The binder covered a largely nonpolar surface of a cyclic nucleotide-binding domain-containing protein from Cytophagales, formed by the N-terminal helix, several strands and a later helix, and bordered by charged side chains.

The target sequence was: MPLSAESVQAIDQIAWRRNIPKRTILQRAGDICPYFHFIEKGVGRVYYYHNEQEITAWLGFEGQIISAIDSFFTGKPTDYWIEMLEDAQICSICNTDIDWLFTHFPETERLGRLMITENYLRLDERMKLFAFHTAEQRYEILLRQFPDILQRVSLRYIASYLGITQVTLSRIRAEFRQ

The starting design, a 66-residue helical minibinder, was: MRRRSLAELLQELVEAARAGDPEAMRRTVREIKAMKNKGARLLVWLIAFDIDDPENREIIRELMRE

Predicted starting complex, target first:
């Protein structure tokens, strides 16, 4: 069912579109994150520190939302950092504007639900990546999902995302060279 | 002839996708991407959820990544 003109206008009014330079920190740990950031162009990384190790929690690409969801939904400070890895175009909407939107334009709530459902399924896929697959298989799956990832994301972040060392990733990549 | 609003273009895109018309989808996405509306691209990604056919939904999403 198409959106009403009023719903379209309401979403357009609350949208905050920005150009974001490469290496910009959109979110710092310890702060509150009130935004969903929709990625129109670019790559974002969500990361945290555990025992002084920097760990990649998530990589976000075009068509995806990137946020510190622990903070966005709870209103509490986040443990996450968010960094854009290349020059990016993002569209941000704050949580109070989303609440207003769903209250006054109820038809939009279904689209919000479908978007969250799609992202929840992507989290499930990430959990299964570690539960069901070897390091070699995880690398293969990642390349199939994002064929240009090696040109967009450093090997350090890819290794961290896959839960392996850079040495292990280098060994795996050498084996895939034909 | 009157310019079509963003809402009219979004409706046209859904109709083109439901008709399985990739040329109409491409043309309509191109027009939407040229608009100055801040939420135009987000709105295309959102209305793709109204497209029941996964193939046509993915065509729209690929066009947005171009």
């Amino acid at each position: 069912m198409p959106l009403s003109a009023e719903s379209v206008q309401a979403i357009d009014q609350i949208a905050w579109r920005r150009n974001i330079p490469k290496r910009t920190i959109l979110q710092r740990a310890g702060d509150i994150c009130p935004y969903f950031h929709f990625i129109e162009k670019g790559v974002g990384r969500v990361y945290y520190y555990h025992n002084e190790q920097e760990i990649t929690a998530w990589l976000g690409f075009e068509g995806q939302i990137i946020s510190a969801i622990d903070s966005f939904f709870t209103g509490k400070p986040t443990d996450y950092w968010i960094e854009m890895l290349e020059d990016a175009q993002i569209c941000s909407i704050c949580n109070t504007d989303i609440d207003w939107l769903f209250t006054h334009f109820p038809e939009t709530e279904r689209l919000g639900r479908l978007m969250i459902t799609e992202n929840y399924l992507r989290l499930d896929e990430r959990m299964k990546l570690f539960a069901f697959h070897t390091a070699e298989q995880r690398y293969e799956i990642l390349l199939r999902q994002f064929p240009d990832i090696l040109q967009r994301v450093s090997l350090r972040y890819i290794a961290s995302y896959l839960g392996i060392t850079q040495v292990t990733l280098s060994r795996i990549r050498a084996e895939f060279r034909q | 002839m009157r310019r079509r609003s963003l809402a009219e273009l979004l409706q046209e895109l859904v109709e083109a996708a439901r008709a399985g018309d990739p040329e109409a989808m491409r043309r309509t996405v191109r027009e939407i991407k040229a608009m100055k509306n801040k939420g135009a691209r987000l709105l295309v990604w959102l209305i793709a959820f109204d497209i029941d056919d996964p193939e046509n939904r993915e065509i729209i999403r690929e066009l947005m990544r171009e």

All structures were predicted, and each outcome came from comparing modelled interfaces rather than from measurement. Every substitution was in the binder, and each mutant was compared with the reference, the best design up to that point.

For the binder carrying Lys38Asn and Trp45Tyr, predicted association with the target was favored over the starting design. In the loop before helix 3, Asn38 kept the hydrogen bonds to target Asp12 and Ala15 and added packing against Ala15 and Arg17. On helix 3, Trp45 had lain against target Phe38, Glu62 and Gly63, whereas tyrosine met Phe38, Ile65 and Met115 and hydrogen-bonded to Glu118. A ring with a polar tip plausibly suited this boundary between nonpolar and charged surface. Both substitutions were carried forward.

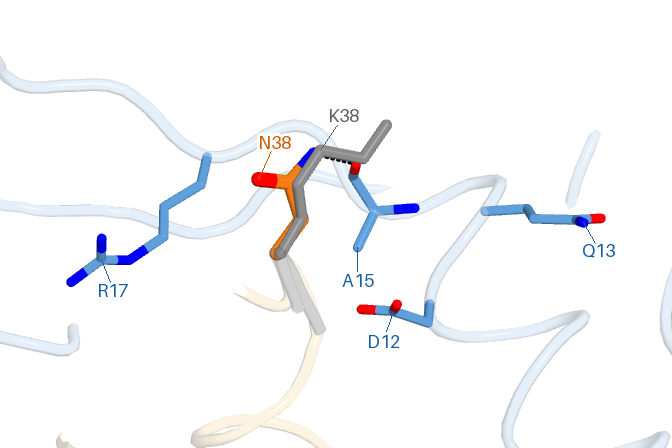
Lys38Asn is shown with the old side chain in gray, the new in orange, and target Asp12, Ala15 and Arg17 in blue. In every panel, a dashed line is a polar contact in that particular model; the text follows the consensus of the predictions, so the two can differ.

The Leu10Ala/Asn38Asp mutant was expected to bind about as tightly as the reference, which was retained. Shortening residue 10 on helix 1 nearly removed its contact with target Val8, while Asp38 kept its backbone bond to target Asp12 and bonded to the backbone of Arg17 instead of Ala15. New packing elsewhere may have offset the loss.

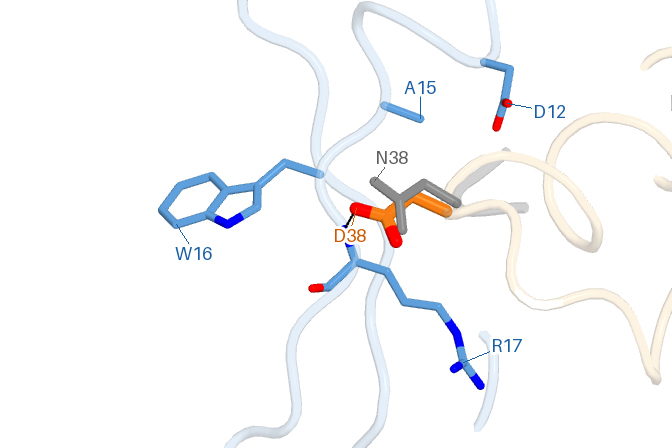
Asn38Asp is shown beside target Asp12, Ala15 and Arg17.

Introduced together, Tyr45Asp and Arg65Glu were a large setback for predicted binding. Asp45 lost the ring's contacts with target Ile65 and Met115 and placed a negative charge beside Glu118. On helix 4, Glu65 faced target Glu62, against which the arginine had rested. Repulsion at both sites probably compounded the lost packing.

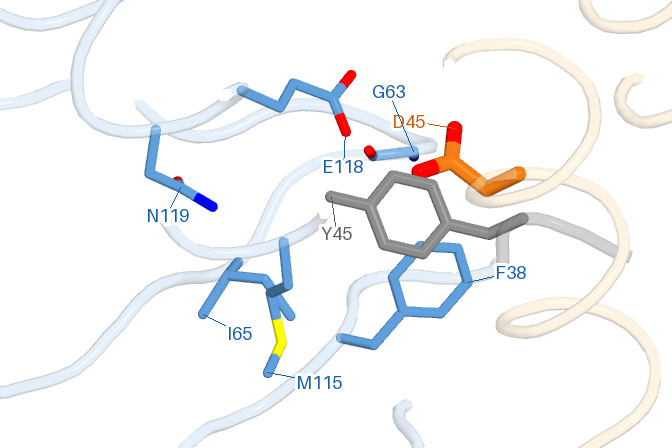
Tyr45Asp is shown among target Phe38, Ile65, Met115 and Glu118.

With Phe49Arg and Arg65Met, modelled association was disfavored relative to the reference. Arg49 on helix 3 still touched target Leu114 and Met115 and formed a salt bridge with Glu118, and Met65 stayed against target Glu62. However, binder Tyr45 lost target Ile65 and Met115, and binder Arg41 lost its salt bridge to target Glu40. The new charge pair apparently did not repay these disturbances.

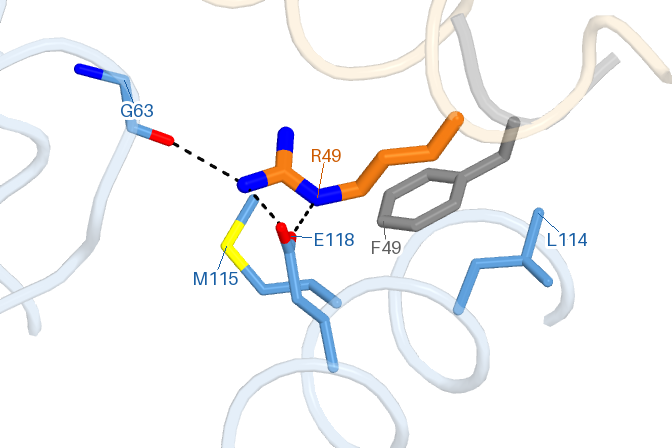
Phe49Arg is shown with target Gly63, Leu114, Met115 and Glu118.

The Tyr45Phe/Leu46Lys mutant was predicted to bind far less tightly than the reference. Phe45, lacking the hydroxyl, made no hydrogen bond to target Glu118. Lys46, replacing a helix 3 leucine that had rested on target Leu111, paired with that glutamate instead. The binder shifted, and its Leu42 left target Cys91 and Ile93, suggesting that a charge within the nonpolar face had pulled the helix out of position.

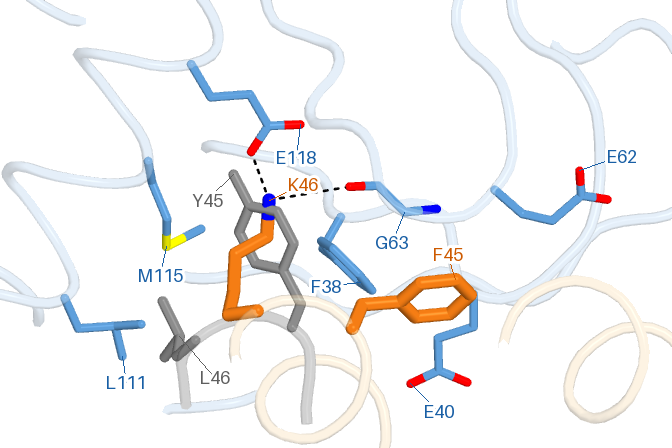
Tyr45Phe and Leu46Lys are shown with target Phe38, Leu111, Met115 and Glu118.

In combination, Asn38Gln and Phe49His were a setback for computed binding. The longer Gln38 added hydrogen bonds to the target backbone, but binder Asn37 lost its bond to target Asp12, and helix 1 lost packing against target Val8. His49 gained a hydrogen bond to target Glu118 while giving up Met115. Extra polar contacts seemed a poor exchange for nonpolar packing.

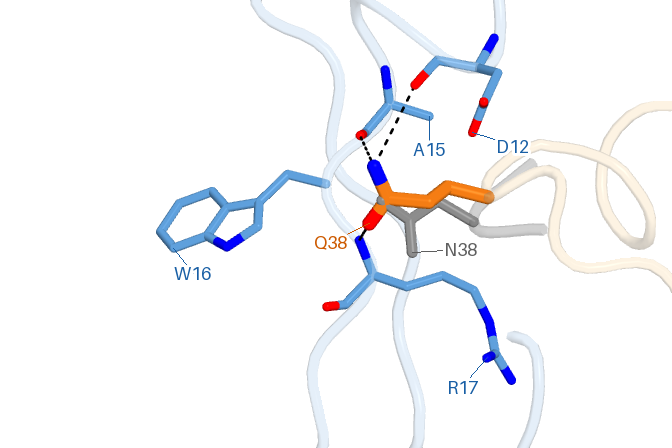
Asn38Gln is shown near target Asp12, Ala15 and Arg17.

For the binder carrying Tyr45His and Arg61Ala, predicted association was on par with the reference, which stayed in place. Histidine retained target Phe38 and the hydrogen bond to Glu118, though not Ile65 or Met115. Ala61 on helix 4 gave up a salt bridge to target Glu118. A smaller polar ring thus appeared adequate, and that bridge dispensable.

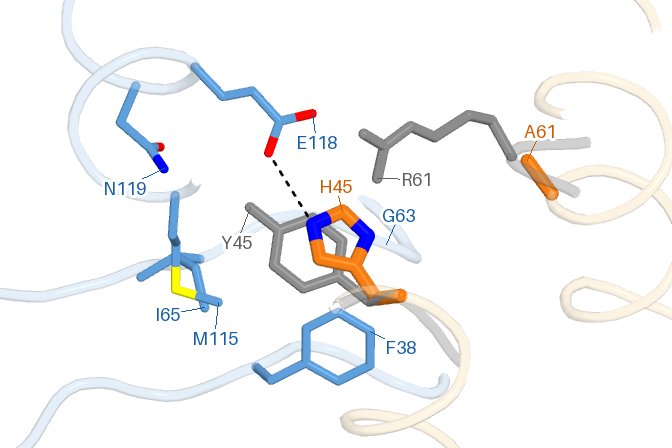
Tyr45His and Arg61Ala are shown with target Phe38, Met115 and Glu118.

The Gly39Ala/Ile51Thr mutant was expected to bind less tightly than the reference. At the start of helix 3, Ala39 touched target Ile11 but lost glycine's backbone hydrogen bond to Asp12, and binder Tyr45 and Phe49 both lost target Met115. The added methyl may have displaced the helix. Loop residue 51 had no stable target contact in either form, although an indirect effect remained possible.

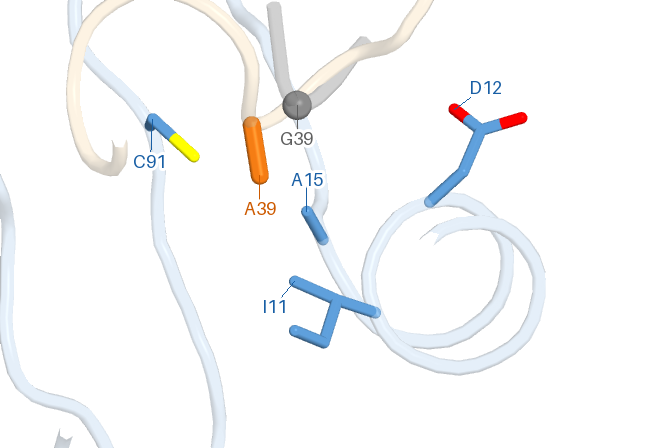
Gly39Ala is shown beside target Ile11 and Asp12.

Introduced into this binder, Leu6Phe and Leu43Phe were a severe setback for predicted binding. The leucines, on helices 1 and 3, had contacted target Val8 and Ile11, respectively. Aromatic rings may have been too bulky against this target helix, but the mutant could not be placed reliably, so no new contacts were available to test that idea.

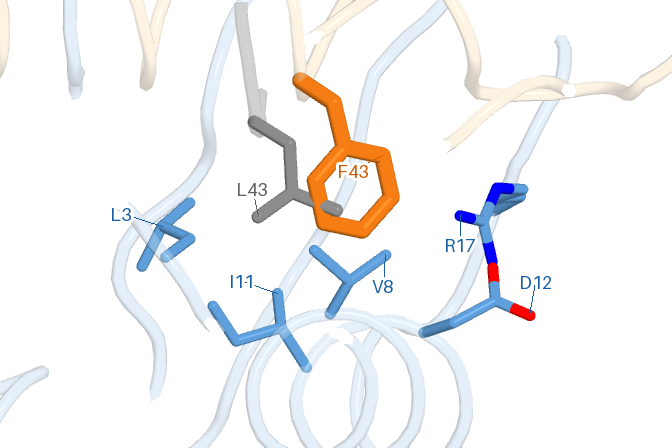
Leu43Phe is shown with target Leu3, Val8 and Ile11.

With Leu42Ala and Tyr45Ala, computed association was strongly disfavored relative to the reference, and no dependable binding arrangement emerged. Leu42 on helix 3 had covered target Phe36, Phe38, Cys91 and Ile93, next to the patch occupied by binder Tyr45. Trimming both side chains to methyl groups presumably emptied the center of the interface.

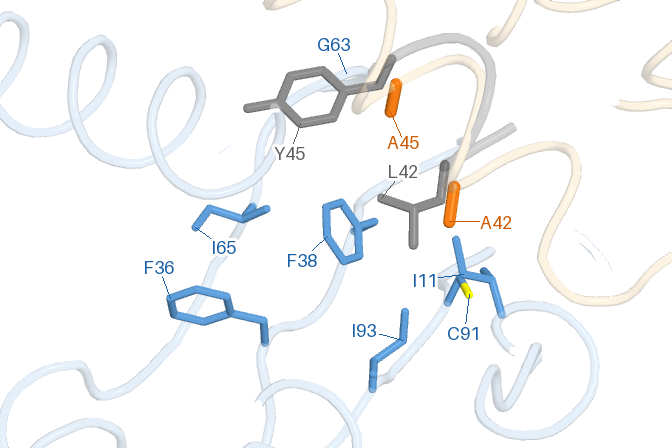
Leu42Ala and Tyr45Ala are shown over target Phe36, Phe38, Ile65 and Ile93.

The Leu42Arg/Leu46Ile mutant was predicted to bind much more weakly than the reference, and its position on the target was uncertain. Arginine would have brought a charge onto the nonpolar strands beneath binder Leu42, a likely penalty. Any cost of the β-branched Ile46 near target Leu111 could not be separated from it.

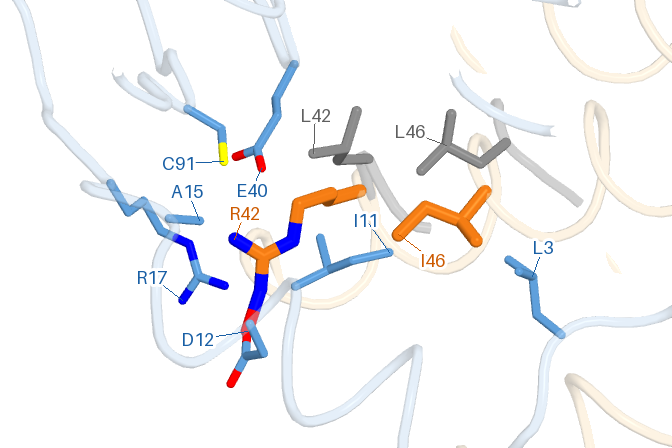
Leu42Arg and Leu46Ile are shown with target Ile11, Ala15, Glu40 and Cys91.

Together, Leu42Phe and Phe49Leu were an improvement for predicted binding. Phe42 kept target Phe36, Phe38 and Ile93 and exchanged Cys91 for Ile11 and Met115, spanning the strands and both helices. Leu49 preserved the contacts with target Leu114, Met115 and Glu118, and binder helix 1 gained packing against target Met1. Fuller occupation of the nonpolar center was a plausible cause, though neither substitution was tested alone. This mutant became the reference.

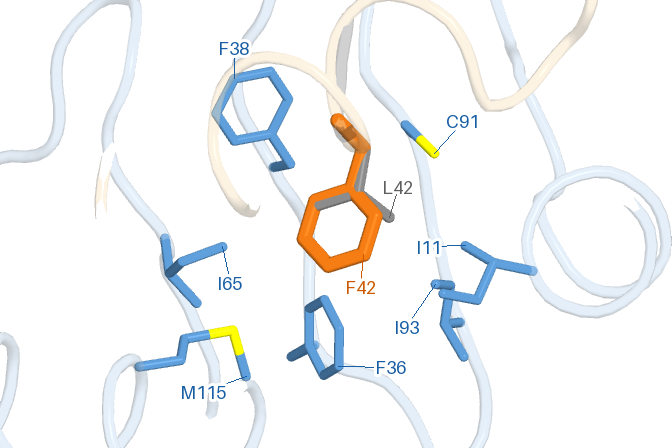
Leu42Phe is shown among target Ile11, Phe36, Phe38, Ile93 and Met115.

For the binder carrying Gly39Ala and Arg41Tyr, modelled association was comparable to the new reference, and neither substitution was kept. On helix 3, Tyr41 traded a salt bridge with target Glu40 for packing against Phe38 and Glu40, and removed a positive charge near target Arg17, changes that may have balanced. This time Ala39 retained the backbone bond to target Asp12, perhaps explaining why it was tolerated.

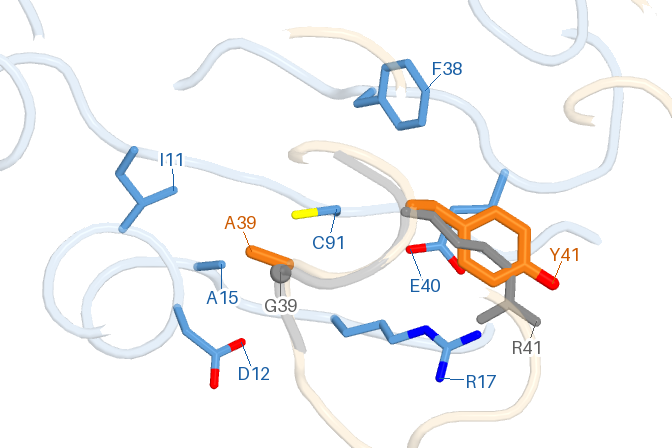
Arg41Tyr and Gly39Ala are shown with target Ile11, Asp12, Phe38 and Glu40.

The Arg3Pro/Arg41Tyr mutant was expected to bind about as tightly as the reference and did not replace it. Residue 3, in the binder's N-terminal loop, made no lasting target contact before or after. Tyr41 lay against target Arg17, Phe38 and Glu40, again suggesting that ring packing could stand in for the salt bridge.

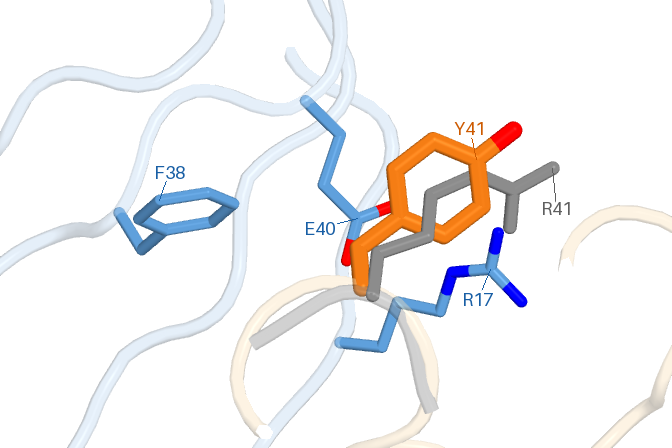
Arg41Tyr is shown against target Arg17, Phe38 and Glu40.

Introduced as a pair, Arg41Tyr and Arg61Met were neutral for computed binding, leaving the reference unchanged. Tyr41 packed as in the preceding mutant. Met61 touched target Gly63, losing both the salt bridge to Glu118 and a possible repulsion from Arg122. Binder Tyr45 also lost its hydrogen bond to target Glu118, so that bond appeared inessential in this background.

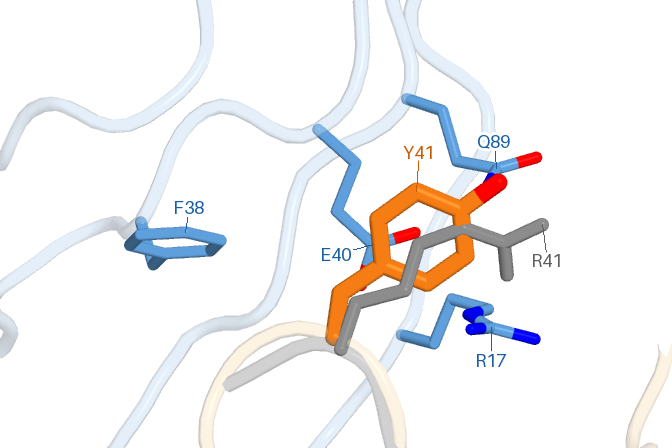
Arg41Tyr is shown with target Arg17, Phe38, Glu40 and Gln89.

The best design carried Lys38Asn, Leu42Phe, Trp45Tyr and Phe49Leu. It had a confidently modelled interface and was predicted to bind far better than the starting design.

Its sequence was: MRRRSLAELLQELVEAARAGDPEAMRRTVREIKAMKNNGARFLVYLIALDIDDPENREIIRELMRE

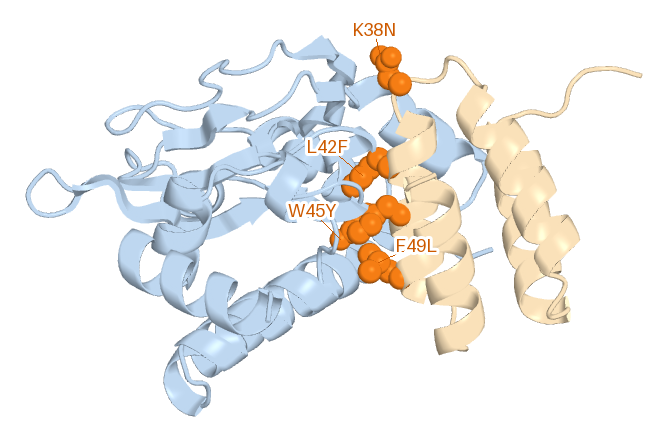
The final complex is shown with the target in pale blue, the binder in pale orange and the substituted side chains as orange spheres.

Overall, the predictions favored a binder whose helix 3 laid a continuous nonpolar face on the target, although paired substitutions left individual contributions uncertain. That face had phenylalanine at 42, a polar-tipped ring such as tyrosine or histidine at 45, and leucines at 43, 46 and 49. Beside it, asparagine or aspartate at 38 and a small residue at 39 suited the approach to target Asp12, provided their backbone hydrogen bonds survived. Binder positions 41 and 61 tolerated losing their salt bridges. The predictions argued against charges at 42, 45, 46 or 49, an acid facing target Glu62, truncating 42 and 45 together, and enlarging 6 and 43 together. New hydrogen bonds or salt bridges did not rescue mutants that had lost central packing.